# Fitting an Antibody to a SWIM-Type Domain-Containing Protein

How can an antibody cover nonpolar side chains while satisfying the charges beside them? This site on a SWIM-type domain-containing protein mixes leucines and aspartates along its helices, next to a loop that exposes backbone hydrogen-bonding groups.

Target sequence: MDPSLPVIAEELLQEIQKSFRETSQISDELLLALRFVFGTSVVPALDLVDRQSVTRFVSPSGRTVYQVVGSSGKLYTCYASCHFCSCPAFAFSVLRKGDNLVCKHILAIYLSRATGACQEQSISNQHLTALLLPEEK

Starting antibody Fv: VH: QVQLVQSGAEVKKPGASVKVSCKASGYPFWVLAINWMRQAPGQGLEWMGWIRALLDKTKYADKFQGRVTFTLDTSISTAYMELSRLRSDDTAVYYCAKPPGIYAKRLAYWGQGTLVTVSS VL: DVVMTQSPLSLPVTLGQPASISCRSSQSLLDSKGSNLLHWYLQKPGQSPQLLIYKASNRASGVPDRFSGSGSGTDFTLKISRVEAEDVGVYYCMQPLEYPYTFGQGTKLEIK

In silico complex, binder last:
Amino acid sequence: MDPSLPVIAEELLQEIQKSFRETSQISDELLLALRFVFGTSVVPALDLVDRQSVTRFVSPSGRTVYQVVGSSGKLYTCYASCHFCSCPAFAFSVLRKGDNLVCKHILAIYLSRATGACQEQSISNQHLTALLLPEEK
Amino acid sequence: QVQLVQSGAEVKKPGASVKVSCKASGYPFWVLAINWMRQAPGQGLEWMGWIRALLDKTKYADKFQGRVTFTLDTSISTAYMELSRLRSDDTAVYYCAKPPGIYAKRLAYWGQGTLVTVSS
Amino acid sequence: DVVMTQSPLSLPVTLGQPASISCRSSQSLLDSKGSNLLHWYLQKPGQSPQLLIYKASNRASGVPDRFSGSGSGTDFTLKISRVEAEDVGVYYCMQPLEYPYTFGQGTKLEIK
Repeated sequence: MDPSLPVIAEELLQEIQKSFRETSQISDELLLALRFVFGTSVVPALDLVDRQSVTRFVSPSGRTVYQVVGSSGKLYTCYASCHFCSCPAFAFSVLRKGDNLVCKHILAIYLSRATGACQEQSISNQHLTALLLPEEK
Repeated sequence: QVQLVQSGAEVKKPGASVKVSCKASGYPFWVLAINWMRQAPGQGLEWMGWIRALLDKTKYADKFQGRVTFTLDTSISTAYMELSRLRSDDTAVYYCAKPPGIYAKRLAYWGQGTLVTVSS
Repeated sequence: DVVMTQSPLSLPVTLGQPASISCRSSQSLLDSKGSNLLHWYLQKPGQSPQLLIYKASNRASGVPDRFSGSGSGTDFTLKISRVEAEDVGVYYCMQPLEYPYTFGQGTKLEIK
């Protein structure tokens, strides 16, 4: 789990992963807990999971980055290990306002990993470095 | 504990429409996910489709596409199934059912059923 | 559509004896994660269906351990180790792997 998350949020995500592995579901009770902890990011994040929008890119050096496909087809680059997303909601609602613990894209990464819905793709170290650079504008 | 309570029996003429309700209790609206099935007299179960309140998504079995509509009224935690252009072979008990969570494709909770009779 | 074929369609059983119901699908019910998406339901007389077994072999909450499920791919079996009077009804297998979700024809279990 991402070390920057509160302990209760990490424990909830771990329980979801364990429960999903055992029963192939996220129960109604866990969904209520998820909404309590992660707020308004939950519904949009679940939509992204359902669309299989999350891809994990892994380089030969073992470095990873995530990309999430938004509803418009726009790509957002996310670094789950440092709690970062290139989307406007991360910059505004998480960093500036502090209203949400994570943006929908980061939550979609956590949930896609917990449910086994995350796409996997190998890339070159050069392509990974290009993905790690900040987006212009 | 989850309960699904359906509206009462209906008698309709061919060509009419019927709207069956399914009220869910015990959980907030945003987790409401409802499947619809029917069972003709003396016959087996037939899946008609589902609606998911959480993600505002709907799936209809091809056989019913164009005749059936699923809707939700989130303020009263109620799902609706409307079947139009009724025929005598639409006479059946109609069931709503819900999985125990999202991504589960098993139906853990069932309504009591609603008999719809279509006769001239 | 995936065709679900149950056998037998009528199953008279002596109280206290075992019972076995077969379900065969027209295609494999293994999903991409290796789970068999095959569920069993019981419809008791005058009642709605109730879930008994999910993913071929898992008992649903509250289901007695005399019920068990087995099988993989296209062939599945529901067993009752000792039939009780409350087990009377129609048993259905169901697949939700492919749209439309489909049920078997049903197996009517009766006490002799």

All structures and binding outcomes here are computational predictions, and none has been measured. Each variant is built on the best design so far, the baseline, and compared with it. Antibody residues are labeled heavy or light and numbered sequentially along each chain.

## CDR-H3 and the target loop

Heavy G101W with light K55S is strongly disfavored by the calculation. In the baseline, the heavy G101 backbone hydrogen-bonds to target Q25, and light K55 to target S24. The variant has no reliable bound model. Tryptophan may crowd the loop, but the two mutations' effects cannot be separated.

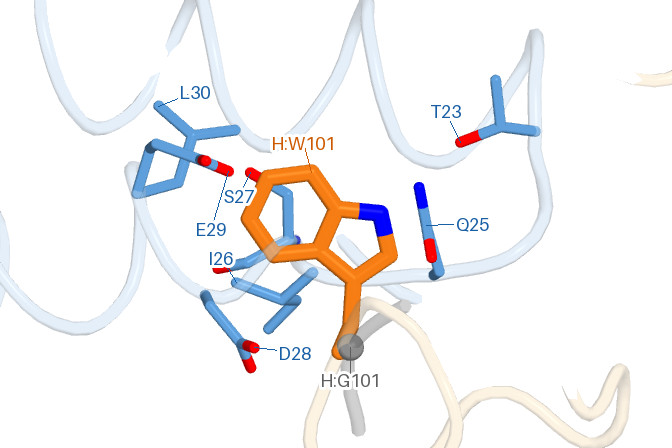
Heavy G101W is overlaid on the baseline pose near target Q25, with the old side chain gray, the new one orange and target residues blue. The close-ups each come from a single predicted structure, whose polar contacts are dashed; only those that persist from model to model count as bonds in the text.

Heavy K98Y is predicted to bind far more weakly. The lysine forms a salt bridge with target D28, whereas the tyrosine variant cannot be placed with confidence. A bulky neutral ring is probably a poor partner for this carboxylate.

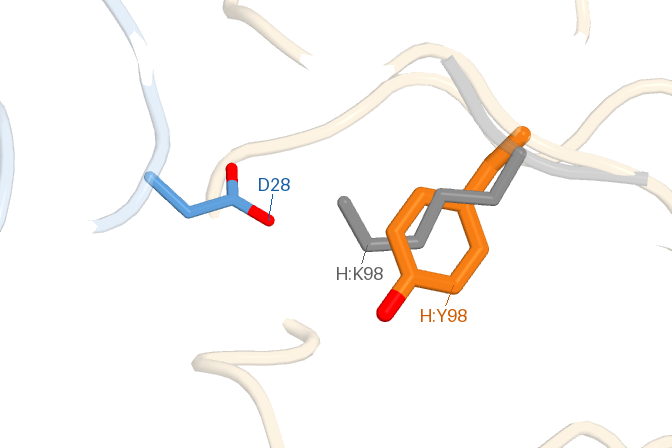
Heavy K98Y is overlaid on the baseline pose beside target D28.

Heavy A104Q is expected to hurt greatly. Alanine only grazes target S24 and Q25, and glutamine yields no dependable complex. Such light contact does not explain the penalty, although space may be limited.

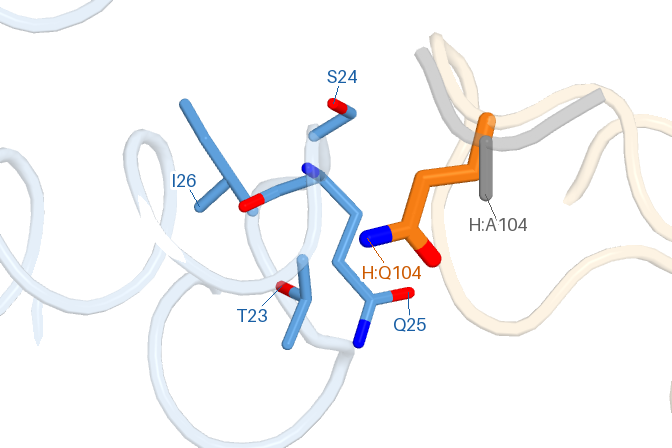
Heavy A104Q is superimposed on the baseline pose near target S24 and Q25.

The heavy Y103A variant is far inferior by the score. Tyrosine rests against target F20 and I26; with alanine, the binding mode is uncertain. A methyl group presumably cannot cover this nonpolar patch.

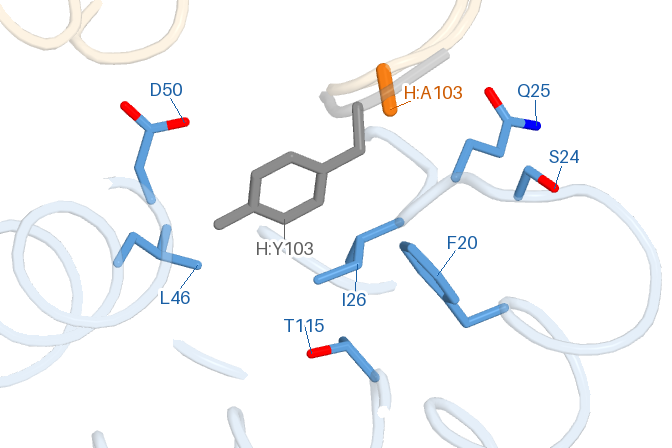
Heavy Y103A is shown with target F20 and I26.

Combining heavy L54A, K98H and I102E is expected to give a much weaker binder. In the baseline, heavy L54 touches target L46, heavy K98 pairs with target D28, and heavy I102 lies against target I26, L31 and L46. No trustworthy pose emerges. A carboxylate among hydrocarbons could be costly, as could lost packing or lost positive charge.

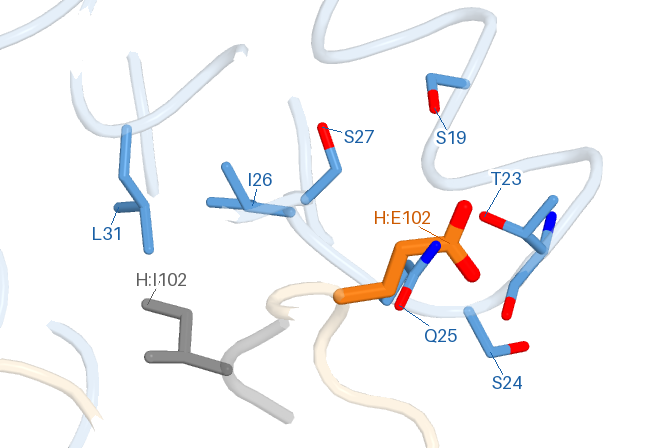
Heavy I102E is overlaid on the baseline pose near target I26 and L31.

The calculation strongly disfavors heavy Y103V, finding no convincing arrangement to replace the tyrosine's contacts with target F20 and I26. Together with the alanine result, this suggests that nonpolar character is insufficient without the ring's reach. The starting design remains the baseline.

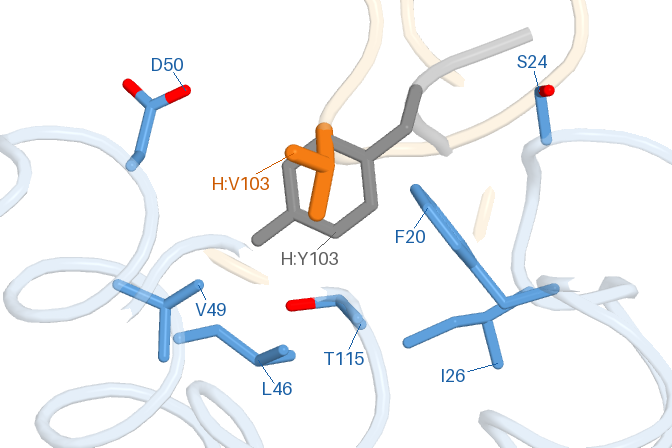
Heavy Y103V appears with target F20, I26 and D50.

## Heavy-chain loops against the helices

Heavy L55G is predicted to bind more tightly and becomes the baseline. This CDR-H2 leucine presses against target D47 and D50, while glycine only brushes target D47. Removing hydrocarbon may leave these acids better hydrated.

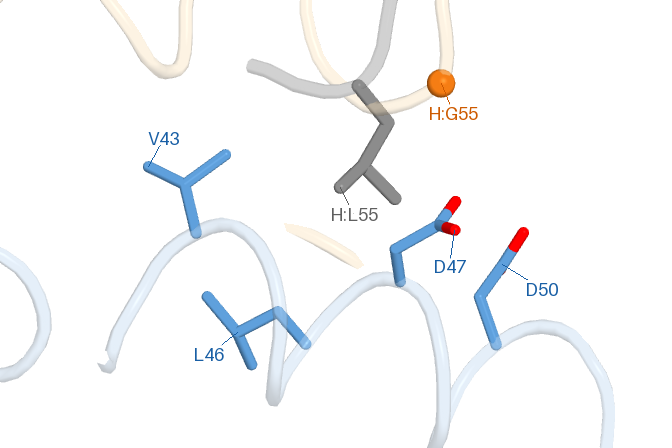
Heavy L55G is shown beside target D47 and D50.

Pairing heavy P28A with heavy I102V is expected to hurt substantially. In CDR-H1, alanine nearly loses the proline's contact with target L32. Valine retains the backbone hydrogen bond to target I26 and packing against target L31, but loses packing against target I26 and L46. Either reduction in nonpolar coverage could be responsible.

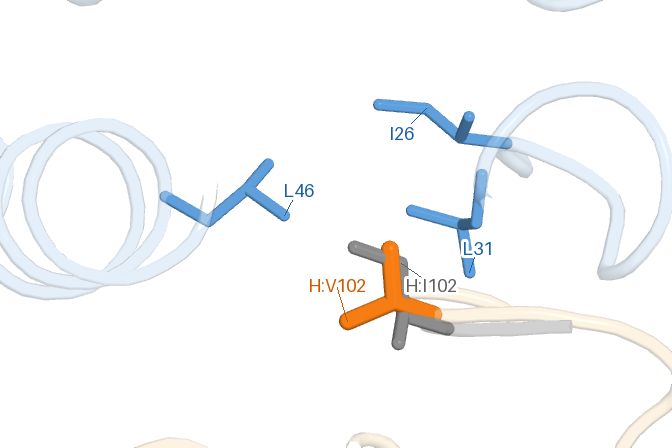
Heavy I102V appears among target I26, L31 and L46.

Heavy P28V is about level by the score, so proline stays. Valine preserves contact with target L32 and adds target D28, suggesting that the proline ring itself is dispensable.

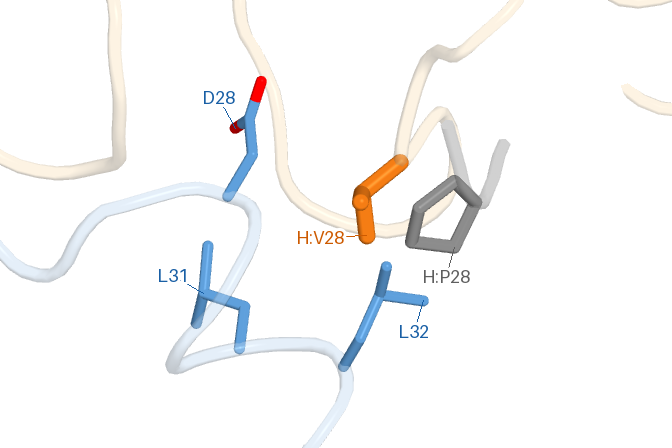
Heavy P28V is shown near target D28 and L32.

With heavy P28E, L54P and K98R, the antibody is predicted to bind much more weakly. Glutamate trades packing against target L32 for a salt bridge to target R35. Proline keeps the leucine's contacts with target V43, L46 and D47, and arginine still pairs with target D28. These contacts leave the large penalty unexplained, though proline might strain CDR-H2.

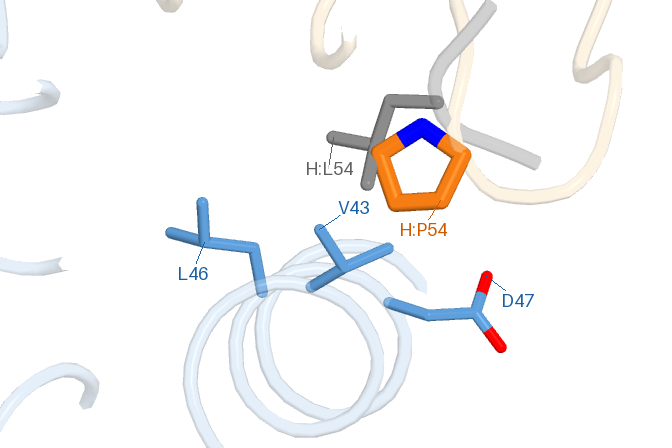
Heavy L54P appears beside target V43, L46 and D47.

## Polar contacts across the site

Light K55L is favored by the calculation and is carried forward. This CDR-L2 position exchanges a hydrogen bond to target S24 for packing against target T23, which light Y54 now also touches. The threonine's methyl group may offer leucine a suitable surface.

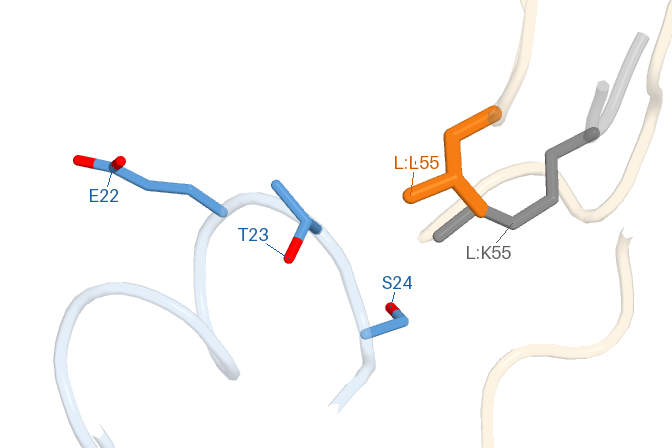
Light K55L is shown with target T23 and S24.

Heavy P100G is expected to be a far weaker binder. Proline lies against target Q25 and shares a backbone hydrogen bond with target D28; the glycine variant lacks a reliable pose. Glycine could make the same bond, so lost rigidity or packing is the likelier cause.

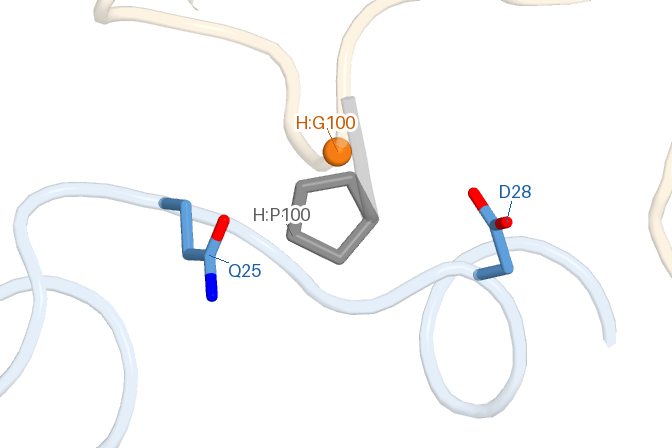
Heavy P100G appears near target Q25 and D28.

Heavy K57E is inferior by the score and is set aside. A salt bridge with target D50 gives way to neighboring negative charges, which probably repel. Light Y54 also loses its contact with target T23.

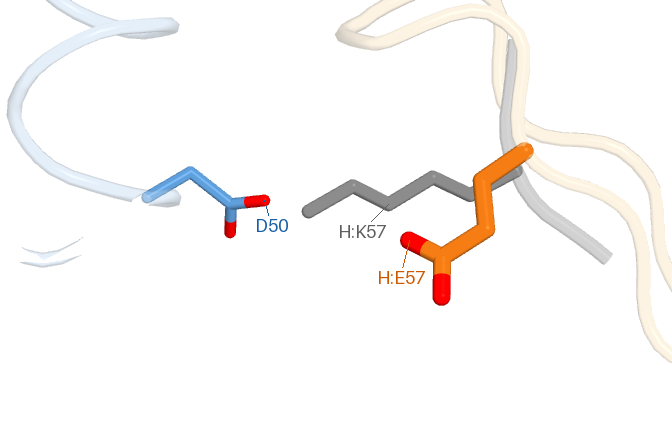
Heavy K57E is shown beside target D50.

## The leucine patch and its border

Together, heavy P28I, W30E and I102L are expected to help, and all enter the baseline. Heavy I28 reaches beyond target L32 to target L31 and R35. Heavy E30 keeps the tryptophan's contact with target V43 but gives up target L31, R35 and V42. Heavy L102 retains its backbone bond and packing with target I26, while exchanging target L31 for L46.

Elsewhere, the heavy G55 backbone gains a hydrogen bond to target D47, while heavy Y27, heavy Y103 and light Y54 lose packing against target D28, I26 and T23, respectively. The new isoleucine may cover surface that tryptophan vacates, but no single mutation can be credited.

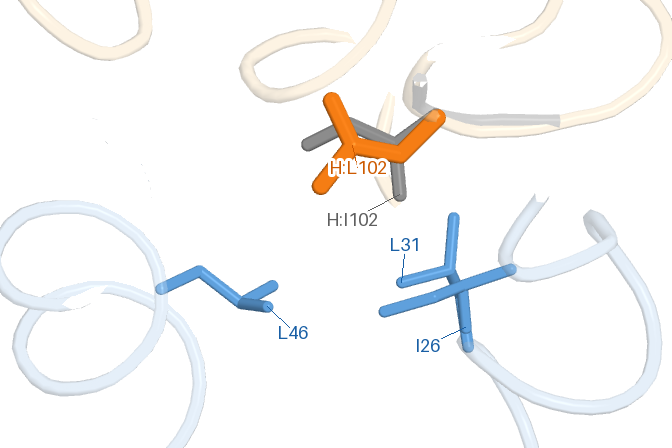
Heavy I102L appears with target I26, L31 and L46.

The variant carrying heavy L32V and R106E is superior by the score, and both mutations are kept. Valine, like leucine, only skims target D28 and L31. Glutamate scarcely reaches target Q25, surrendering the arginine's hydrogen bonds to that residue and the target T23 backbone. Heavy Y27 regains contact with target D28, so the loops may settle differently, but the contacts do not clearly explain the gain.

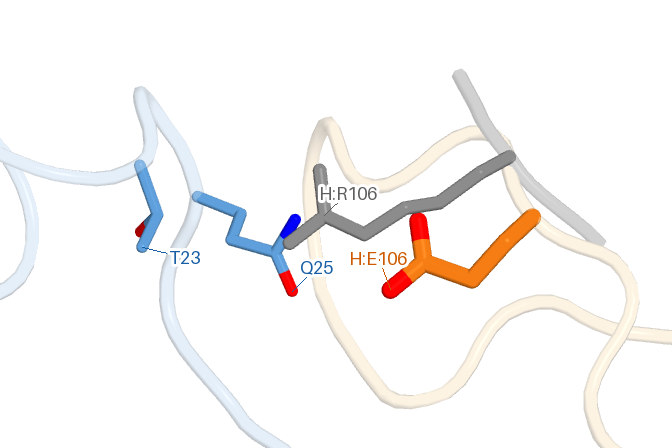
Heavy R106E is shown near target T23 and Q25.

## The whole interface

The best design carries heavy P28I, W30E, L32V, L55G, I102L and R106E with light K55L. Its interface is confidently modelled, and it is predicted to bind far more tightly than the starting antibody.

Final sequence: VH: QVQLVQSGAEVKKPGASVKVSCKASGYIFEVVAINWMRQAPGQGLEWMGWIRALGDKTKYADKFQGRVTFTLDTSISTAYMELSRLRSDDTAVYYCAKPPGLYAKELAYWGQGTLVTVSS VL: DVVMTQSPLSLPVTLGQPASISCRSSQSLLDSKGSNLLHWYLQKPGQSPQLLIYLASNRASGVPDRFSGSGSGTDFTLKISRVEAEDVGVYYCMQPLEYPYTFGQGTKLEIK

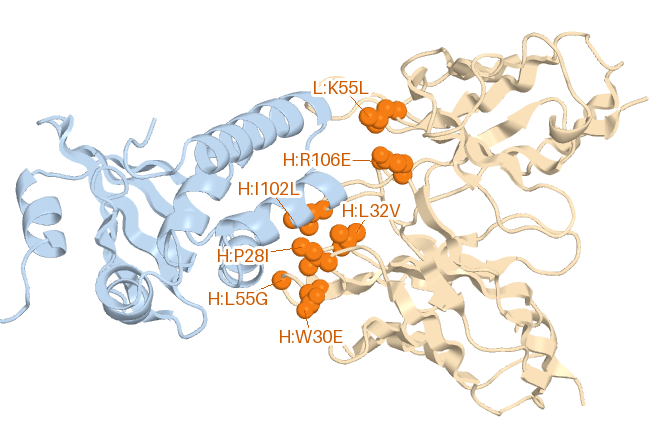
The final complex shows the target in pale blue, the antibody in pale orange and side chains that differ from the start as orange spheres.

The predictions favor a CDR-H3 with lysine at heavy 98 for target D28, proline at heavy 100, a large aromatic at heavy 103 against target F20, and a small residue at heavy 104. Leucine or isoleucine at heavy 102 combines packing with a backbone bond to target I26.

Along the helices, they favor a nonpolar side chain at heavy 28 that reaches target L32, glycine at heavy 55 beside target D47, and positive charge at heavy 57, which joins heavy R52 in pairing with target D50. Leucine suits light 55 near the target loop.

The changes to avoid, by these calculations, are shrinking heavy Y103, enlarging heavy A104, loosening heavy P100 and removing the lysine charges that face the target's aspartates. Bulk at heavy 101 and an acid at heavy 102 are also suspect, although each is tested only in combination.